# Side-chain swaps in a minibinder for a bacterial peptidyl-prolyl cis-trans isomerase

Target, peptidyl-prolyl cis-trans isomerase: MGKTAVIKTSRGDITVALEGNLTPKTVSNFIALAHTGFYDGLTFHRREEGFVIQGGDPNGNGSGGSGYTVDAEIVPELRHEAYVIATARLADQVNPTRASSGSQFYITLAAAPFLDGAYTVFGRVIDGTDVVDAILVGDEIVTVEIR

Starting minibinder: EEERFEEEARILLKQLIELIEEKDAPEVKIFLFEYPGVFRHPEEFEELKRYVRNHEGLDDEIREILEEFLDFLERQR

The two are predicted to dock like this:
């Protein structure tokens, strides 16, 4: 599970080292969605300046997901550093299980330690941080390649 | 527009304080993920900072979360 994902976007490629050994359920789900073309044509629907970009919602507005949730995999070694990839939770009320949305993810633009423990970090950007910085709302995920 | 922002900010700050008083640390983190932007404004930033500093009954875990969030915002200014 030491795989790499290339998120090919309308702005260029983002290469992510996936933490498959530490977050196997989350990474396996991300890989499965990539292989089926689930992310193809979806967008980054949210950008919070200096904080995160977020995408992977088939509805394009934060309300959607894969139709199922993935259990959170909170690991002390994986913290919200700059340019990590993490799963978004379902946009919703109280959720004591801390389950992920199933498909939505975000990439941090800066370290955000106040989020540690609430969201599953499952990878790190290893190339293309300039692309991450350039993403705007509406930019497209062309496809996600697993390597 | 500015009057609408001030009303929204007041509502959001009240909602955050309610979560803090319920001592629901996960929900505080979720709220800050969803609504960080209102606290970038100086008045709201300073109000939250004063609340954290002056609120003696504040849960230790929630205090740490809020201090990390305030530090995060300050590093971006």
């Amino acid at each position: 599970m030491g795989k790499t994902a290339v998120i090919k976007t309308s702005r260029g490629d983002i290469t992510v080292a996936l933490e498959g050994n530490l977050t196997p359920k989350t990474v396996s789900n991300f890989i499965a969605l990539a292989h089926t073309g689930f992310y193809d044509g979806l967008t980054f629907h949210r950008r919070e300046e200096g904080f995160v970009i977020q995408g992977g919602d088939p509805n394009g507005n934060g309300s959607g997901g894969s139709g199922y949730t993935v259990d959170a995999e909170i690991v002390p070694e994986l913290r919200h550093e700059a340019y990590v990839i993490a799963t978004a939770r379902l946009a919703d009320q109280v959720n004591p299980t801390r389950a992920s949305s199933g498909s939505q993810f975000y990439i941090t633009l800066a370290a955000a330690p106040f989020l540690d423990g609430a969201y599953t970090v499952f990878g790190r950007v290893i190339d293309g941080t300039d692309v991450v910085d350039a993403i705007l709302v509406g930019d497209e995920i062309v496809t996600v390649e697993i390597r | 527009e500015e009057e609408r922002f001030e009303e929204e900010a007041r509502i959001l700050l009240k909602q955050l304080i309610e979560l803090i008083e319920e001592k629901d640390a996960p929900e505080v983190k979720i709220f800050l993920f969803e609504y960080p932007g209102v606290f970038r404004h100086p008045e709201e930033f300073e109000e939250l900072k004063r609340y954290v500093r002056n609120h003696e009954g504040l849960d230790d875990e929630i205090r740490e979360i809020l201090e990390e969030f305030l530090d995060f915002l300050e590093r971006q200014r």

Every structure and outcome here is predicted, and none rests on a binding measurement.

## Variant 1: P36Y

What does P36Y do to the starting binder, our first reference?

Prediction: Computed binding is essentially unchanged. Tyrosine in helix 3 rests against the target's E48 and F51, just as proline does, and binder F72 picks up a contact with target A110. The larger ring finds no new partner of its own, and the reference stays.

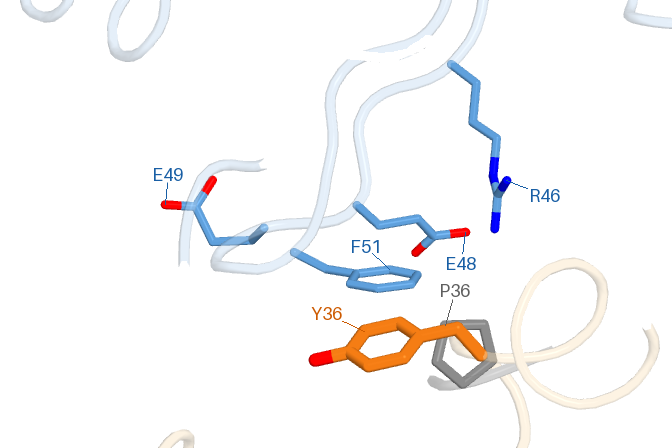
P36Y near target R46, E48, E49 and F51, with the old side chain gray, the new one orange and target residues blue. The close-ups each come from a single predicted structure, whose polar contacts are dashed; the description keeps to bonds found in a majority of the models.

## Variant 2: F69W + R75F

How does the binder respond to F69W + R75F in helix 5?

Prediction: The predicted loss is large, and the pair is dropped. In the reference, F69 lies against target F114, while R75 only grazes target A111 and P113. The variant cannot be placed reliably on the target, so its contacts are unknown. Tryptophan may crowd the site, or replacing a charged residue with an aromatic one may disturb the binder, but neither swap can be singled out.

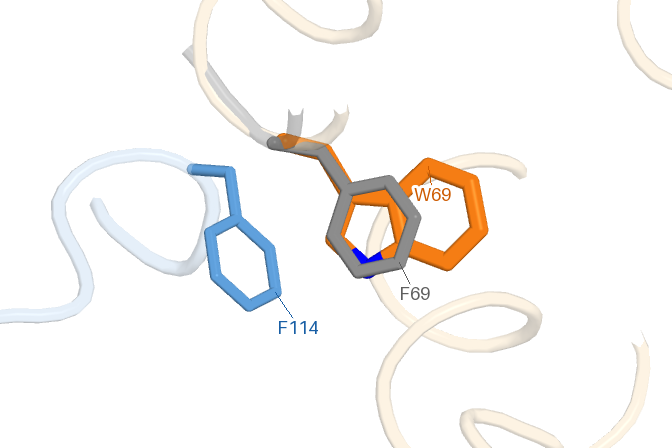
F69W beside target F114.

## Variant 3: F33Y

What happens when F33Y adds a hydroxyl in helix 2?

Prediction: Predicted binding holds level, and F33 stays. This binder residue nestles among target F51, V52, Q54, Y106, L115 and Y119, with its backbone hydrogen-bonded to target R46. Tyrosine keeps all of that and adds side-chain hydrogen bonds to R46 and Q54. These may only repay the cost of taking the hydroxyl out of water.

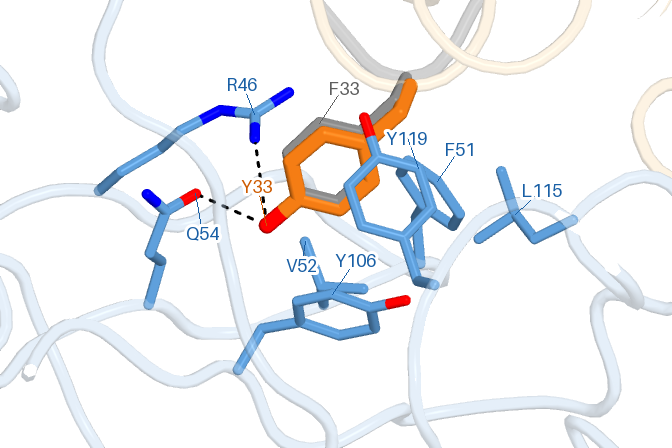
F33Y among target R46, F51, V52, Q54, Y106, L115 and Y119.

## Variant 4: L32F + Q76R

How does L32F + Q76R compare with the reference?

Prediction: The pair is computed to be neutral and is not kept. At binder position 32, phenylalanine meets target F114 as leucine does. At the end of helix 5, arginine still touches target G50 and reaches A110, but gives up glutamine's hydrogen bond to the G50 backbone. Small opposing effects could be hidden here.

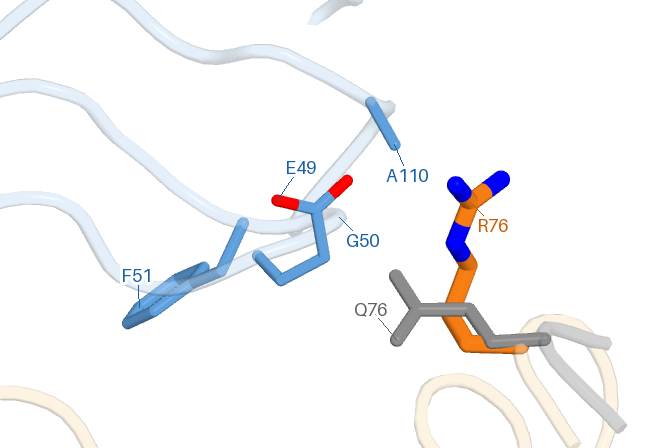
Q76R near target E49, G50, F51 and A110.

## Variant 5: K29Q

What follows from K29Q in helix 2?

Prediction: Predicted binding is improved, and this variant becomes the reference. Lysine hydrogen-bonds to the backbone of target D116 and leans on A118. Glutamine preserves both contacts and also bonds to the backbone of target F114. Its neutral amide can both donate and accept hydrogen bonds, which probably suits this exposed stretch of main chain.

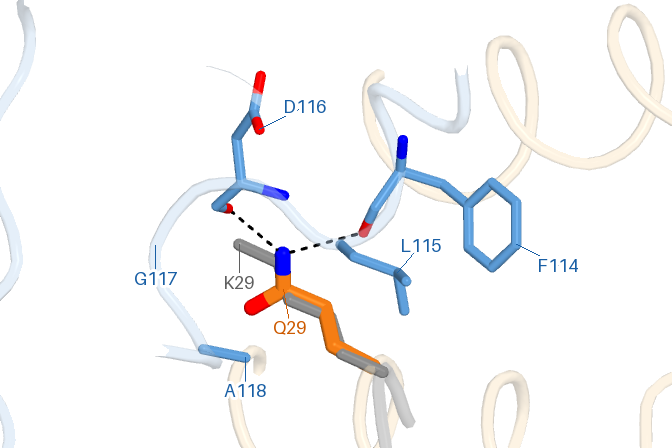
K29Q alongside target F114, L115, D116, G117 and A118.

## Variant 6: E27G + E68Q

What is the effect of removing two acidic side chains with E27G + E68Q?

Prediction: This variant is expected to be a stronger binder, so the reference now carries K29Q + E27G + E68Q. In helix 2, E27 has no stable partner on the target, while glycine just brushes target R98. Nearby, binder D24 gains a salt bridge to R98, perhaps because glycine gives it room. In helix 5, glutamine keeps glutamate's contacts with target P113 and F114, and a neutral group may sit more comfortably on that nonpolar patch. The credit cannot be divided between the swaps.

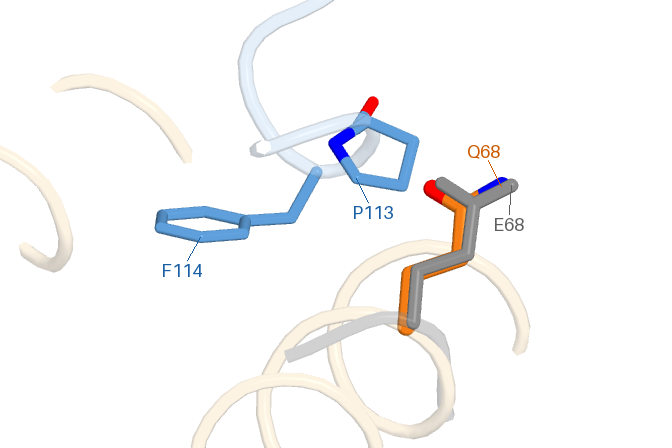
E68Q next to target P113 and F114.

## Variant 7: I30M

What comes of I30M, from a branched side chain to a flexible one?

Prediction: There is no appreciable predicted gain or loss, so I30 remains. Both binder side chains reach from helix 2 to target R89, R98 and Y119. The arginine stems and tyrosine ring offer a nonpolar surface that seems to accept either shape.

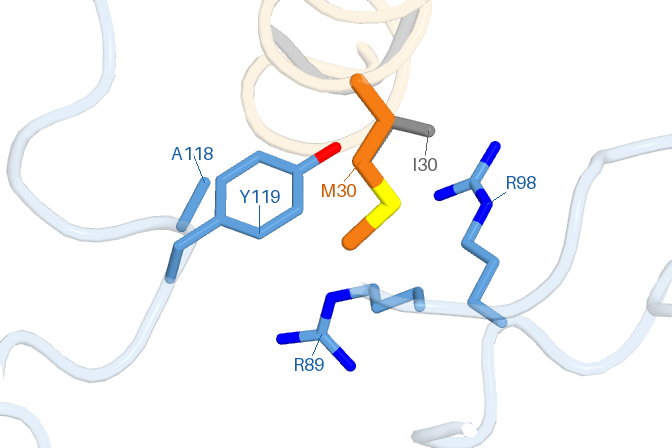
I30M near target R89, R98, A118 and Y119.

## Variant 8: P26E + P36Y

Where does P26E + P36Y leave the binder?

Prediction: By the score it is on a par with the reference, and it is set aside. Binder P26 makes only glancing contact with target R98, whereas glutamate forms salt bridges to R89 and R98. Binder Y36 keeps proline's partners, target E48 and F51, and binder F72 again reaches target A110. The added contacts bring no net advantage.

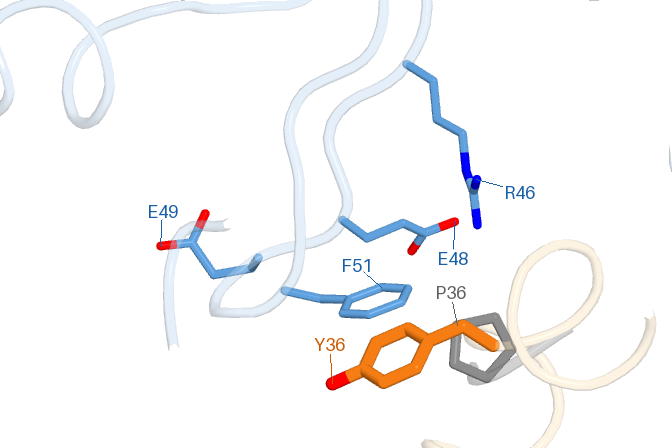
P36Y, one swap of the pair, near target R46, E48, E49 and F51.

## Variant 9: P36Y

How does P36Y alone fare on the current reference?

Prediction: Predicted binding is again unchanged, and proline stays. Tyrosine covers the same target residues, E48 and F51. Elsewhere, binder Q15 meets target V94 and binder F72 meets target A110, but these contacts appear too peripheral to matter.

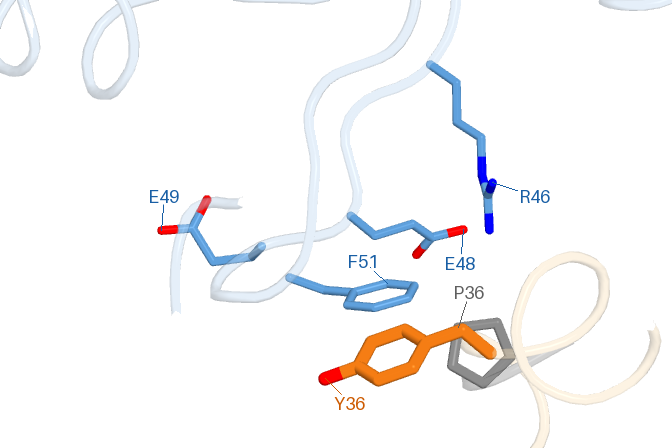
P36Y with target R46, E48, E49 and F51.

## Variant 10: R4E

What does the charge reversal R4E in helix 1 do?

Prediction: The swap is computed to make little difference and is not adopted. Neither arginine nor glutamate at this binder position engages the target consistently, which probably explains the indifference to charge.

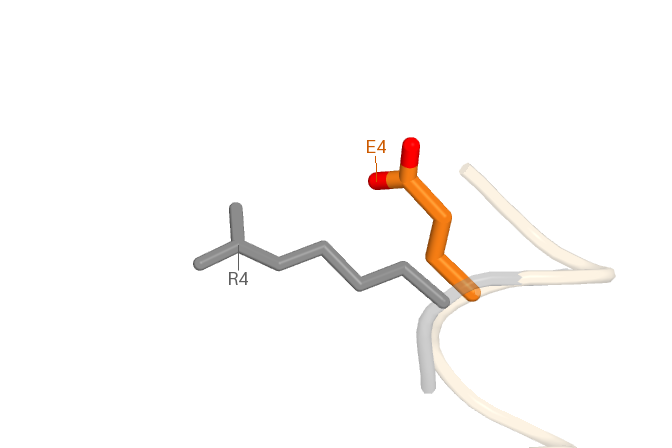
R4E, with no target residue close enough to draw.

## Variant 11: P26E

What does P26E in helix 2 contribute by itself?

Prediction: Expected binding matches the reference, which keeps P26. Glutamate again replaces a faint touch on target R98 with salt bridges to R89 and R98. Exposed charges are already well hydrated, so pairing them may yield little, and any benefit could be offset by losing proline's rigidity.

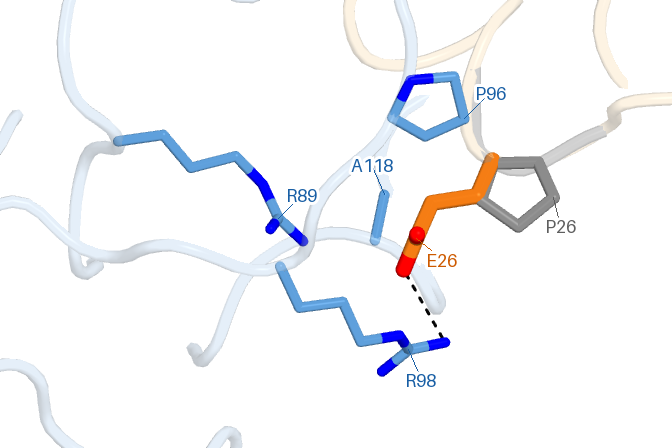
P26E near target R89, P96, R98 and A118.

## Variant 12: G37A

What happens when G37A adds a methyl group to helix 3?

Prediction: The computed effect is negligible, and glycine is retained. Binder G37 has no lasting target contact, and alanine only skims target E48. Alanine generally favors helices, but that brings no evident benefit here.

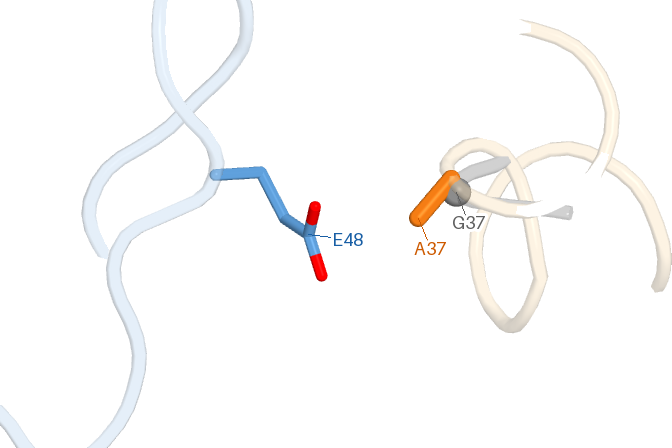
G37A beside target E48.

## Variant 13: P36Y + H55N

How does P36Y behave together with the loop swap H55N?

Prediction: The pair is neither superior nor inferior by the score, and the reference stands. Binder position 55 stays clear of the target with either residue, while Y36 keeps proline's contacts with target E48 and F51. Binder F72 gains target A110, and binder Q76 loses its hydrogen bond to the target's G50 backbone, without a noticeable net cost.

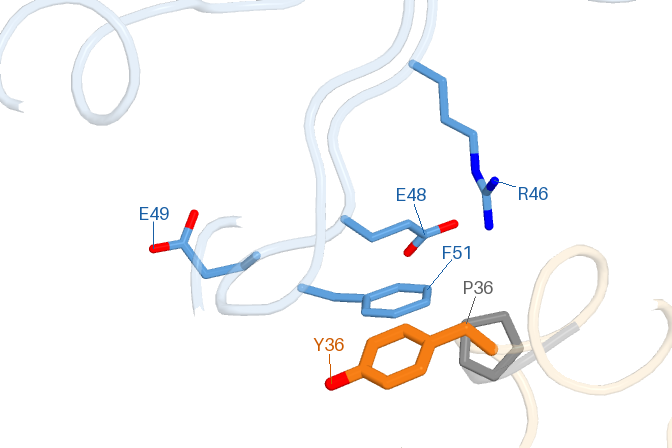
P36Y in this pair, near target R46, E48, E49 and F51.

## Variant 14: Y35N

What is the result of Y35N in the loop between helices 2 and 3?

Prediction: Predicted binding is much the same, so Y35 stays. Although it lies between binder F33 and P36, which both meet the target, position 35 makes no persistent contact as tyrosine or asparagine. Its ring seems dispensable to the interface.

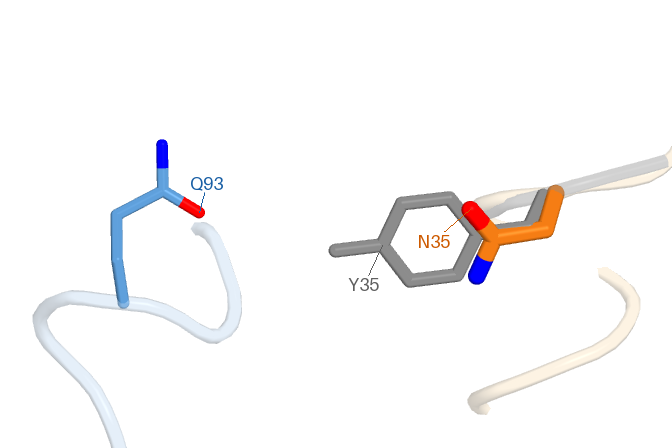
Y35N near target Q93.

## Variant 15: F33M

How does the binder take F33M, from a ring to a thioether chain?

Prediction: The variant is expected to bind about as well as the reference, which keeps F33. Methionine holds the backbone hydrogen bond to target R46 and the contacts with F51, Y106, L115 and Y119, but no longer reaches V52 or Q54. Taken with F33Y, this suggests that the pocket accepts several sizeable, mostly nonpolar side chains.

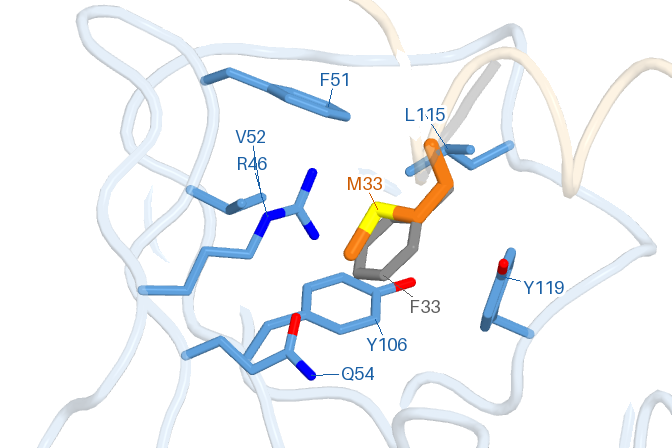
F33M among target R46, F51, V52, Q54, Y106, L115 and Y119.

## Variant 16: E2R + E74A

What do E2R in helix 1 and E74A in helix 5 do together?

Prediction: No clear predicted change results, and neither swap is carried forward. Both binder positions lack regular target contacts before and after. The shift toward positive charge appears to matter little at these sites.

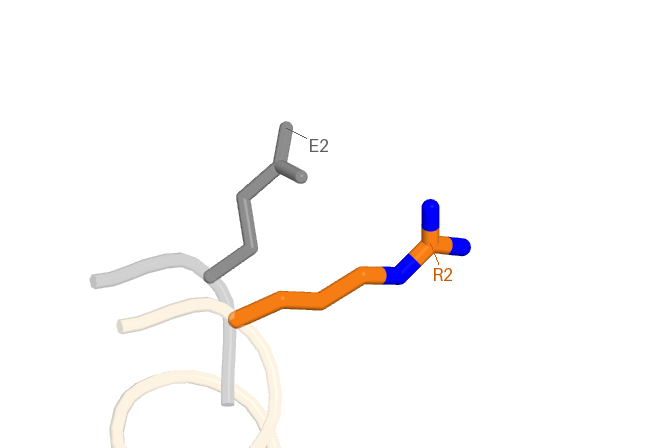
E2R, with no target residue within drawing range.

## Variant 17: Q76L

What does Q76L do at the end of helix 5?

Prediction: Computed binding stays roughly where it is, and Q76 is kept. Leucine still lies against target G50 but cannot hydrogen-bond to its backbone as glutamine does. As with the variant carrying Q76R, that bond looks optional.

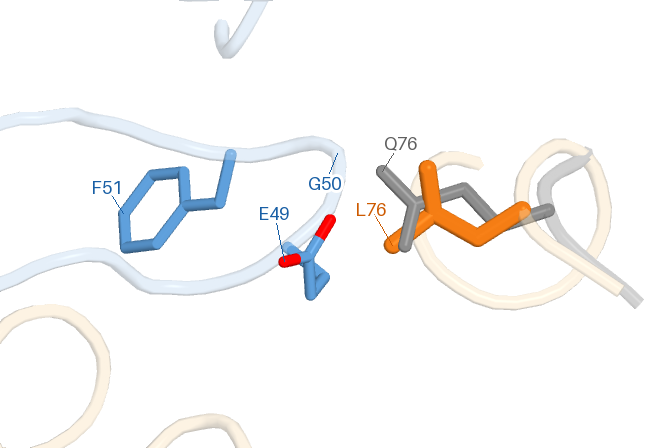
Q76L near target E49, G50 and F51.

## The resulting design and what the target wants

The best design carries E27G + K29Q + E68Q. It is superior to the start by the score, and its interface is predicted with confidence.

Final sequence: EEERFEEEARILLKQLIELIEEKDAPGVQIFLFEYPGVFRHPEEFEELKRYVRNHEGLDDEIREILEQFLDFLERQR

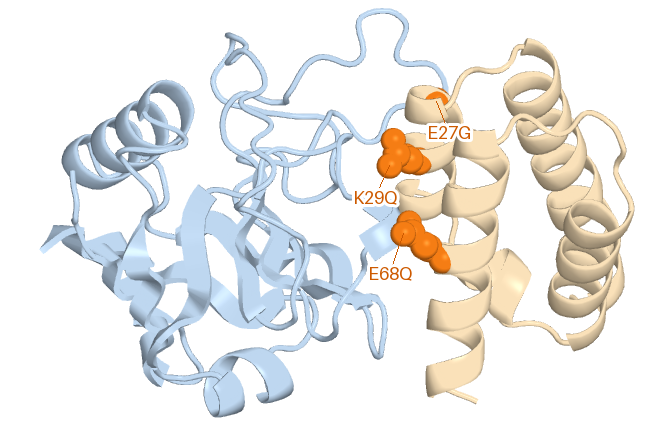
The whole final complex, with the target pale blue, the binder pale orange and side chains that differ from the start as orange spheres.

The predictions favor a largely nonpolar center. Binder position 33 suits a sizeable side chain, such as phenylalanine, tyrosine or methionine, in the pocket lined by target F51, Y106, L115 and Y119. Binder L32, F69 and F72 gather around target F114, with F72 also covering F51, A111 and A112. Isoleucine or methionine serves at binder position 30, and proline or tyrosine at 36.

Around this center, the predictions favor glutamine over lysine at binder position 29, where it bonds to the backbone of target F114 and D116. They also favor G27 and Q68 as a pair, accompanied by the salt bridge from binder D24 to target R98. Binder R40 bonds to the target's E49 backbone, though its importance is untested, and position 76 is tolerant.

The combination to avoid is F69W + R75F, which brings a large predicted loss. Extra polar contacts from Y33 or E26 bring no predicted gain, and neither do the swaps tried solely away from the interface.